Tuning a minibinder for a carboxypeptidase regulatory-like domain

The target is a carboxypeptidase regulatory-like domain-containing protein from Gemmataceae.

Target sequence: MANFKFPRRFLRGFLGLALVFTGTACSQDSRTPVYPVQGELRYRGKPVAGAWVVFHATQGDRLRALKPFGKTDASGAFQLRTYEGTDGAPAAEYAVTVTWPGPIPKGDPDATEGPDQFRGRYADPTQSKWKVRIEPGENRLPRMDLESADRPG

Starting binder, 68 residues: EEFDEEMLKELSGFSERYKPEFINFLSQYDLGDEEFKKEFRKFYKKFPKKFRRFLRKFFRRYFRKFLQ

Here is the predicted structure of the unmutated complex.
């Protein structure tokens, strides 16, 4: 029976969670429902292959929010994954970010990608121009056209 | 507040590819769950060596706080 000093620290973050967890998490299927999402990405009018697209919830607890994500194929198309496969995303509003890795260094077998070819231009969810609403059912997103030549180089 | 800021800063230093996979995996389980331990051992091996080092640091720090 800890003194009240400790409960105050835990109350700020996790008191209810810690104490309630003693009630056993025996229930399964507590996963947030997800719905299929398909999209397409272009940069300066051309498909962007091998780019990572990440969806950042604009509401709720950002630290615990699920982050649906996908990788574009050769046509610039992507399908989102939250838990497994291409299961989609929870119904919510999202800010979309994109990173586009460069060539993998051949001399490092542990490297899985090179640096972002967009240099972080599309990687900050608070600066994203693409706000997307996902709803129950099928979600076929409008094509995302990353405009191009606003930056040098 | 100070609980998550240090961890977010460390995590922000990795590719946007690994953050979603890690966060989404954690959201499926309670850390004390036997299913979590089993699935984490499989999931952990899928990451590159540098990110596995981060995961080890993260869980040592997180488990310490959780046990305290």
């Amino acid at each position: 029976m800890a003194n009240f000093k400790f409960p105050r620290r835990f109350l700020r973050g996790f008191l209810g969670l810690a104490l309630v967890f003693t009630g056993t998490a025996c229930s399964q299927d507590s996963r947030t429902p997800v719905y299929p999402v398909q999209g397409e990405l272009r940069y300066r009018g051309k498909p962007v292959a091998g780019a990572w697209v990440v969806f950042h919830a604009t509401q709720g607890d950002r630290l615990r929010a699920l982050k649906p994500f996908g990788k574009t194929d050769a046509s610039g198309a992507f399908q989102l994954r939250t838990y497994e496969g291409t299961d989609g995303a929870p119904a919510a509003e999202y800010a979309v970010t994109v990173t586009w890795p460069g060539p993998i260094p051949k001399g490092d077998p542990d490297a899985t990608e090179g640096p972002d070819q967009f240099r972080g231009r599309y990687a900050d969810p608070t600066q994203s121009k693409w706000k997307v609403r996902i709803e129950p059912g099928e979600n076929r997103l409008p094509r995302m056209d990353l405009e191009s030549a606003d930056r040098p180089g | 507040e100070e609980f998550d800021e240090e961890m977010l800063k460390e995590l922000s230093g990795f590719s946007e590819r690994y953050k979603p996979e890690f966060i989404n995996f954690l959201s499926q389980y309670d850390l004390g769950d036997e299913e979590f331990k089993k699935e984490f051992r499989k999931f952990y091996k899928k990451f590159p060596k540098k990110f596995r080092r981060f995961l080890r640091k993260f869980f040592r720090r997180y488990f310490r706080k959780f046990l305290q």

Every structure and outcome here is a computational prediction, and none comes from an assay.

The first step is P20A, in the second helix of a binder that the model cannot place reliably on the target. Is the variant predicted to bind better or worse than the start?

Result: Far better; predicted binding improves greatly, and this becomes the current lead. The binder's Ala20 rests against the target's Lys67 and Phe69. Proline disrupts a helix's backbone hydrogen bonds, so alanine probably steadies the helix while staying small enough to fit.

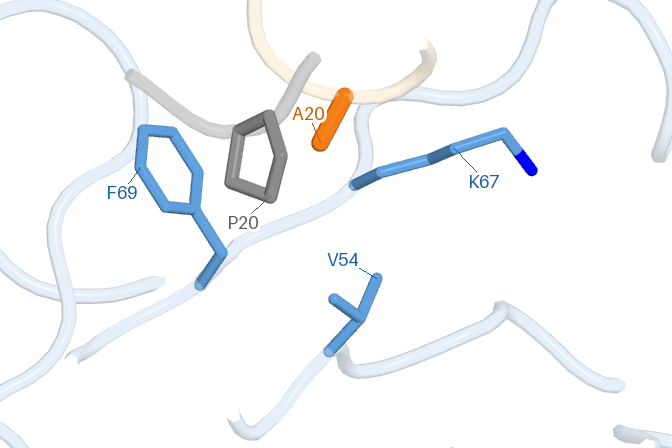
P20A near the target's Val54, Lys67 and Phe69, with the old side chain gray, the new one orange and target residues blue. Dashes in these pictures mark polar contacts in a single prediction; a bond that most other predictions lack is treated as absent in the text.

The binder's Glu16, on the same helix, lies against the target's Val54 and His56. What does E16K do to binding strength?

Result: Predicted strength decreases. Lys16 keeps only His56, the binder shifts, and its Glu21 loses a salt bridge to the target's Arg81. A long, positive side chain seems a poor match here.

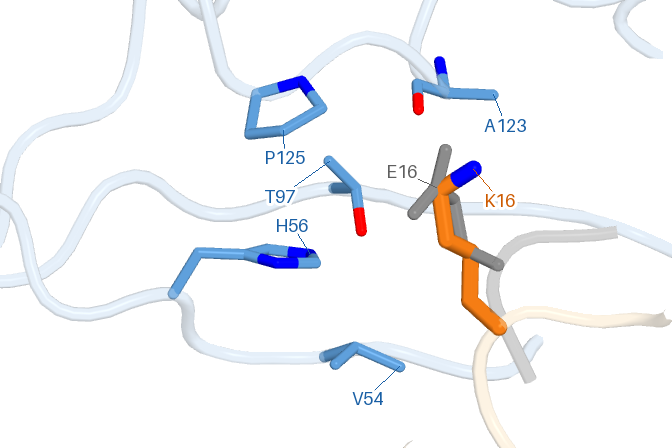
E16K with the target's Val54, His56, Thr97 and Ala123.

Tyr29 sits in a binder loop and has no lasting target contact. In the model, does Y29E tighten or loosen the complex?

Result: It loosens the modelled complex. Glu29 makes no lasting contact either, but the binder moves: its Tyr18 leaves the target's Thr112, while its Arg17 pairs with the target's Glu113. The contacts offer no clear explanation.

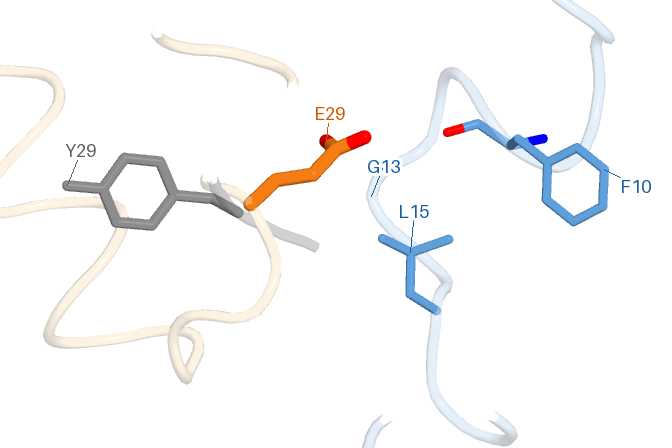
Y29E with the target's Phe10, Gly13 and Leu15, the old binder overlaid on the new pose.

A20E replaces the binder's alanine against the target's Lys67 and Phe69. Does it compromise binding relative to the current lead?

Result: Yes, severely, in the prediction. The model no longer settles on a placement. Despite the nearby lysine, this spot probably has little room for a larger, charged group.

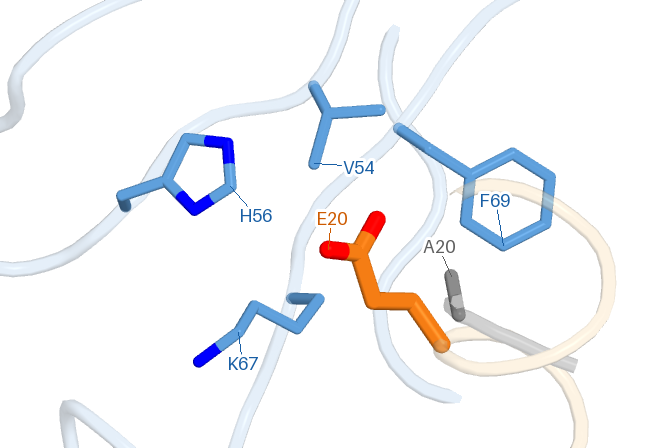
A20E with the target's Val54, His56, Lys67 and Phe69.

In the binder, Asp4 has no stable target contact, Leu8 in the first helix touches the target's Leu63, and Arg53 in the fourth pairs with the target's Asp110. Would D4G/L8E/R53K bind more weakly or more strongly?

Result: More weakly, the model suggests. In a shifted pose, Gly4 and Glu8 only graze the target's Leu11, Lys53 holds nothing, and the binder's Glu21 parts from the target's Arg81. Lost hydrophobic packing and salt bridges could both matter, but no single substitution can be blamed.

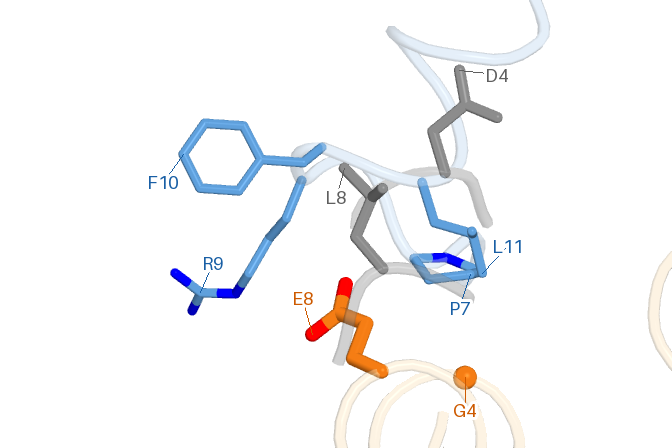
L8E and D4G with the target's Pro7, Arg9, Phe10 and Leu11, the old binder overlaid on the new pose.

The binder's Glu21, in the second helix, leans on the target's Phe69 and forms the salt bridge with Arg81. Is E21R better or worse than the current lead?

Result: Far worse; predicted binding drops sharply. Arg21 still reaches Phe69, but the bridge is gone and the pose moves. The likely cause is that an attraction to Arg81 has become a repulsion.

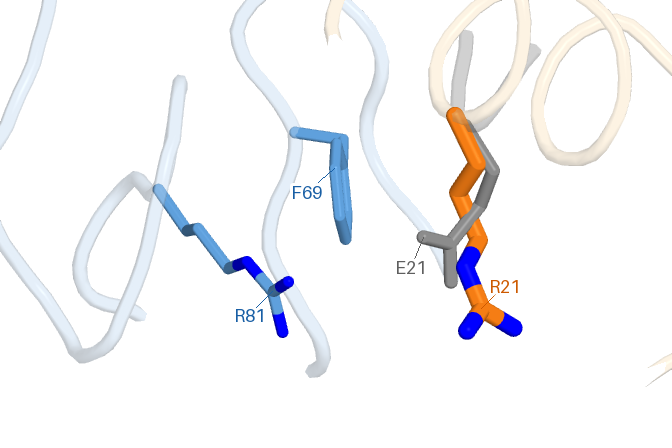
E21R with the target's Phe69 and Arg81.

A20D puts aspartate where the binder's alanine meets the target's Lys67 and Phe69. How does it affect binding strength?

Result: Predicted strength falls steeply, and no reliable pose remains. The shorter acid fails just as glutamate does, which suggests a need for something small, uncharged and comfortable in a helix.

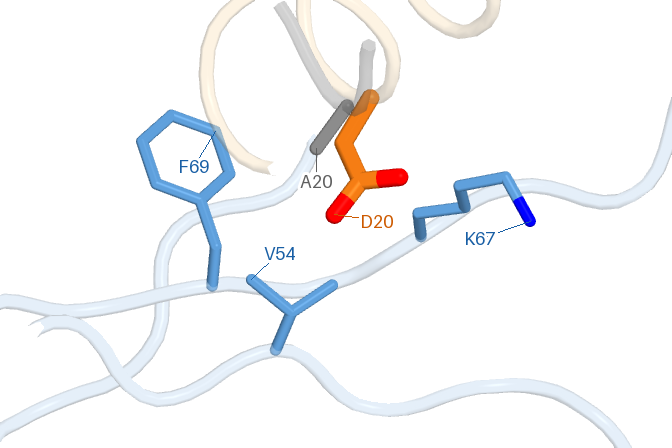
A20D overlaid on the earlier pose, with the target's Val54, Lys67 and Phe69.

The binder's Pro48, in a loop, rests on the target's Thr112. Does P48E tighten or loosen the complex?

Result: Neither; modelled binding is about the same, and the lead stays. The pose shifts, and both Glu48 and the binder's Tyr18 are off Thr112, so that contact appears dispensable.

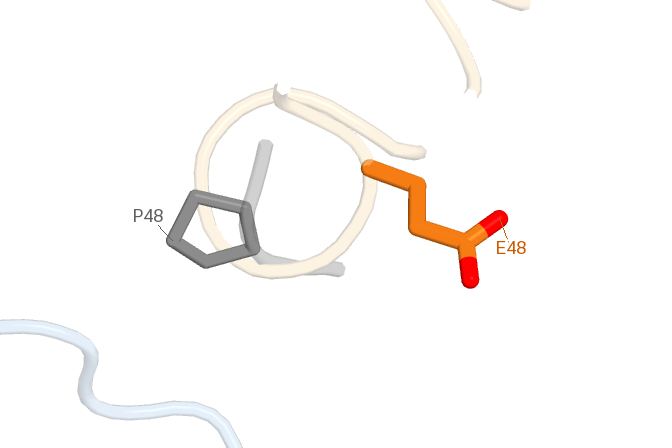
P48E, the old binder overlaid on the new pose, with no target residue close enough to draw.

Asn24, in the binder's second helix, nestles against the target's Leu66, Lys67 and Thr82, hydrogen bonding to the backbone of the latter two. The binder's loop residue Asp30 bonds to the backbone of the target's Arg8, and Pro48 touches the target's Thr112. Does N24D/D30N/P48D compromise binding?

Result: Yes, predicted binding suffers badly, with no dependable placement. Aspartate lacks asparagine's side-chain hydrogen bond donor, making position 24 a suspect, though the substitutions are not separated here.

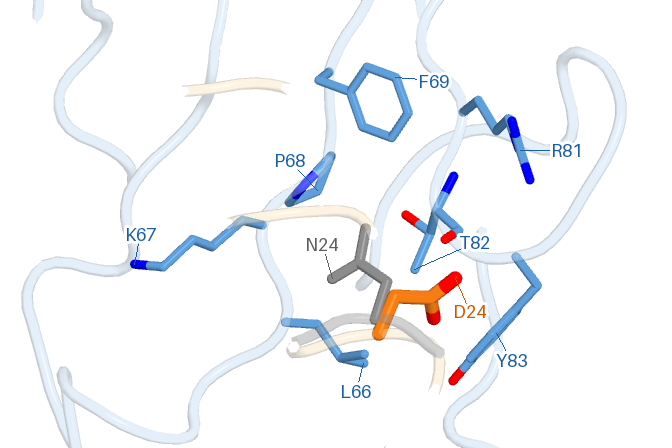
N24D overlaid on the earlier pose, with the target's Leu66, Lys67, Thr82 and Tyr83.

N24T changes only that asparagine, with its bonds to the backbone of the target's Lys67 and Thr82. Would the variant bind more weakly or more strongly?

Result: Much more weakly, by prediction, and the model cannot place it with confidence. Threonine is polar too, but shorter and branched, so it probably cannot reproduce the amide's hydrogen bonds.

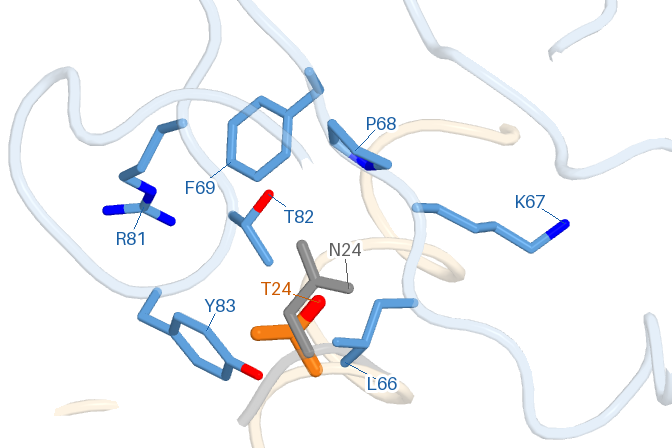
N24T with the target's Leu66, Lys67, Thr82 and Tyr83.

On the binder's second helix, Arg17 lies on the target's Trp52 and Gln28 on its Tyr83, while the binder's Asp30 bonds to the target backbone at Arg8. Is R17I/Q28L/D30L better or worse?

Result: Far worse; predicted binding drops heavily. The pose shifts, with Ile17 touching Trp52 and Phe69, Leu28 staying on Tyr83, and Leu30 losing hold. Hydrophobic packing apparently does not make up for these polar side chains, though their individual shares are unknown.

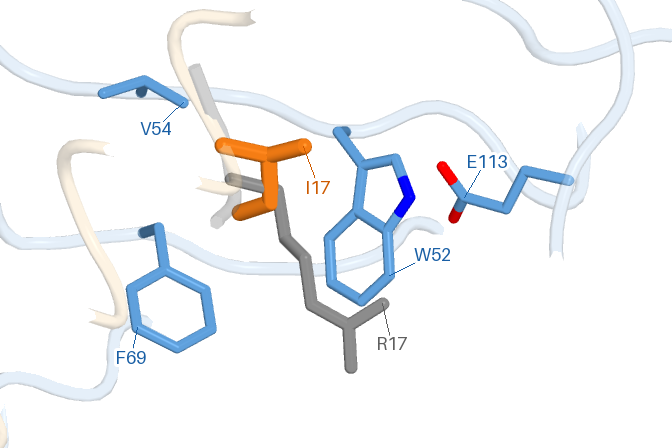
R17I with the target's Trp52, Val54, Phe69 and Glu113.

The binder's Asp4, in the opening loop, has no persistent target contact. What is the impact of D4E?

Result: Predicted strength is essentially unaffected, and the substitution is not kept. In a shifted pose, Glu4 forms a salt bridge with the target's Arg64. An exposed pair on a flexible end may simply be worth little.

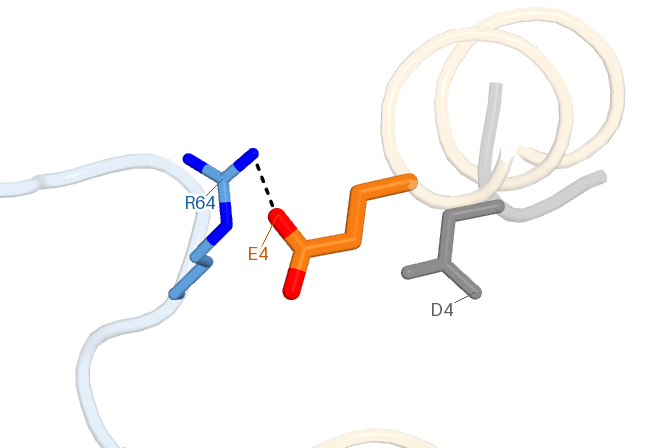
D4E with the target's Arg64.

R17M replaces just the binder's arginine on the target's Trp52. Does it tighten or loosen the complex?

Result: It loosens the modelled complex. Met17 still touches Trp52, but the binder slides, gaining a bridge from its Lys49 to the target's Asp110 and losing the one from its Glu21 to the target's Arg81. Arginine's flat, charged tip may suit the aromatic ring better than a nonpolar chain does.

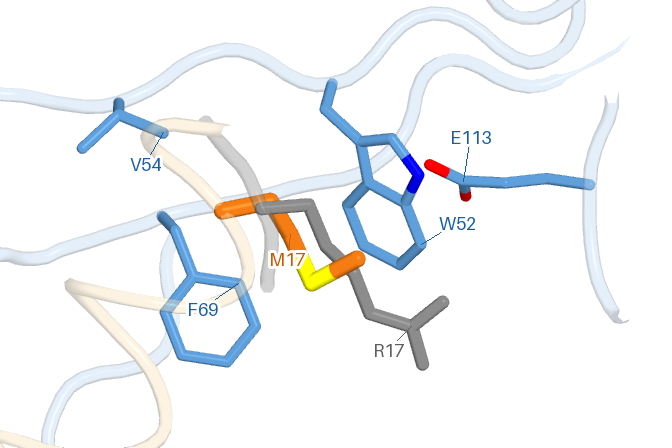
R17M with the target's Trp52, Val54, Phe69 and Glu113.

E16N swaps the binder's glutamate on the target's Val54 and His56 for asparagine. Does it compromise binding?

Result: No, it is a predicted improvement and joins P20A in the current lead. Asn16 keeps that packing and adds hydrogen bonds to the target's Thr97 and the backbone of Ala123. A short, neutral amide seems to fit these partners better than glutamate or lysine.

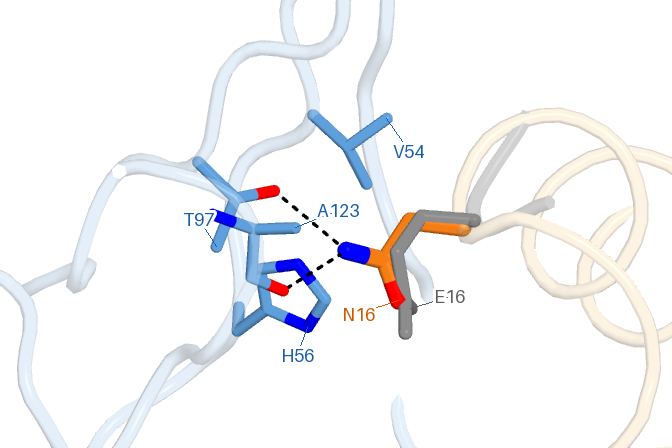
E16N with the target's Val54, His56, Thr97 and Ala123.

The binder's loop residue Ser15 hydrogen bonds to the target's Glu113, its Arg17 lies on the target's Trp52, and its Asn24 holds the target backbone at Lys67 and Thr82. Would S15Y/R17M/N24E bind more weakly or more strongly?

Result: Far more weakly, the model predicts, and no convincing pose emerges. R17M is already unfavorable alone, and glutamate removes the donor at position 24, so several losses may combine.

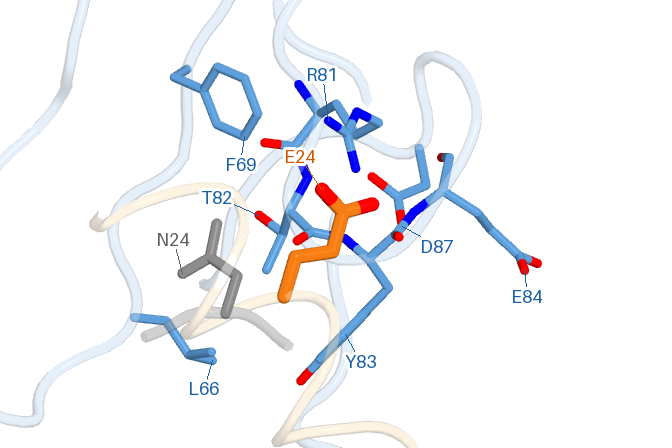
N24E overlaid on the earlier pose, with the target's Leu66, Arg81, Thr82 and Tyr83.

Near the start of the binder, Phe3 and Glu5 make no regular target contact, while Ser27 in the second helix brushes the target's Leu66 and Tyr83. Is F3I/E5D/S27G better or worse?

Result: Better; predicted binding improves, and all three substitutions enter the current lead. The pose shifts to gather the binder's N-terminus around the target's Arg64: Ile3 bonds to it through the backbone, Asp5 and Glu1 form salt bridges, and Leu8 lies alongside. Gly27 only skims the target's Arg31, Leu66 and Tyr83. The cluster at Arg64 may explain the gain, but the credit cannot be divided.

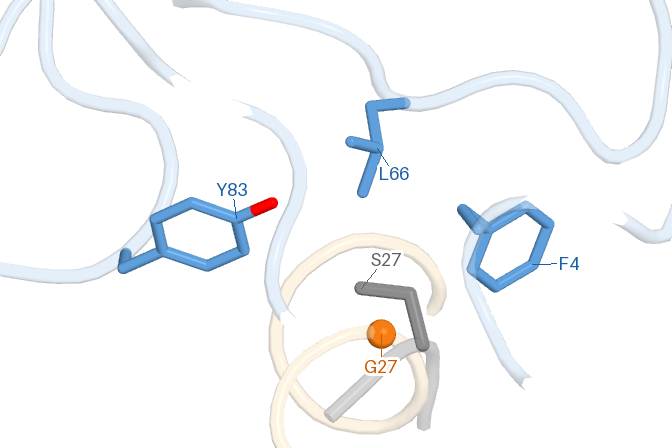
S27G with the target's Phe4, Leu66 and Tyr83.

The binder's Glu2 makes no lasting target contact, its Leu8 touches the target's Leu63 and Arg64, and its Asn24 bonds to the target backbone at Lys67 and Thr82. What does E2Q/L8V/N24L do to binding strength?

Result: Predicted strength decreases greatly. Gln2 stays free and Val8 keeps the same partners, while Leu24 touches the target's Leu66, Thr82 and Tyr83 without hydrogen bonding. As the pose shifts, the binder's Glu21 and Gln28 lose the target's Arg81 and Tyr83, respectively. Given N24T, losing the asparagine is the likeliest cause.

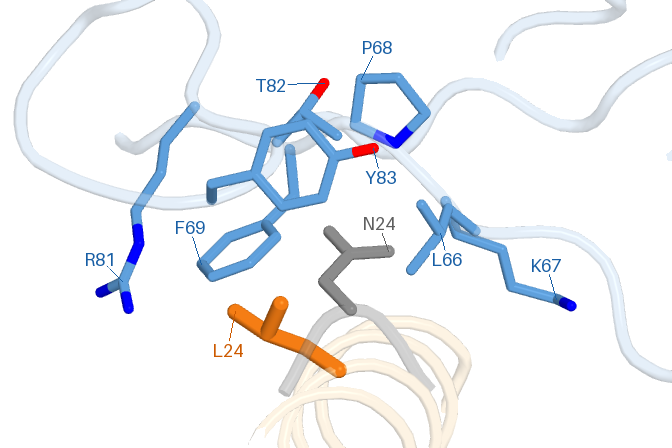
N24L with the target's Leu66, Lys67, Thr82 and Tyr83.

The best design overall is F3I/E5D/E16N/P20A/S27G, which has a confidently modelled interface and is predicted to bind far better than the start.

Final binder: EEIDDEMLKELSGFSNRYKAEFINFLGQYDLGDEEFKKEFRKFYKKFPKKFRRFLRKFFRRYFRKFLQ

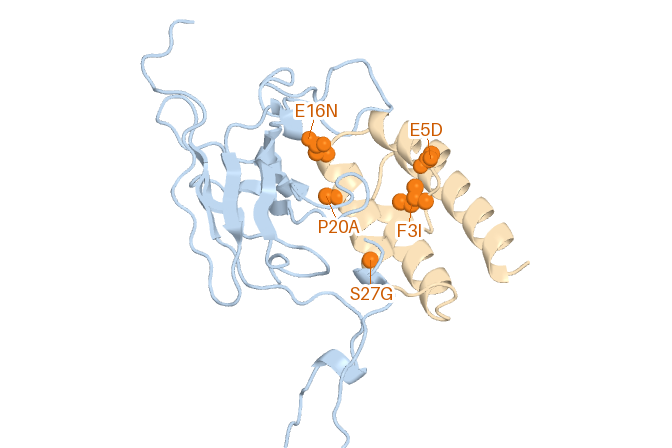
The final complex, with the target pale blue, the binder pale orange and side chains that differ from the start as orange spheres.

The predictions favor an interface carried by the binder's second helix. They favor small, uncharged Ala20 against the target's Lys67 and Phe69, with amides on either side: Asn16 for the target's Thr97 and Ala123, and Asn24 for the target backbone at Lys67 and Thr82. The binder's Arg17 suits the target's Trp52, and its acidic Glu21 suits the target's Arg81. With less direct evidence, the model also favors the binder's Gln28 on the target's Tyr83, and an acidic N-terminus plus Leu8 around the target's Arg64.

On the binder, the predictions argue against proline or an acid at 20, a positive charge at 16 or 21, a nonpolar replacement at 17, and giving up Asn24. Loop positions 4 and 48 look more forgiving, and a new salt bridge alone does not guarantee stronger predicted binding.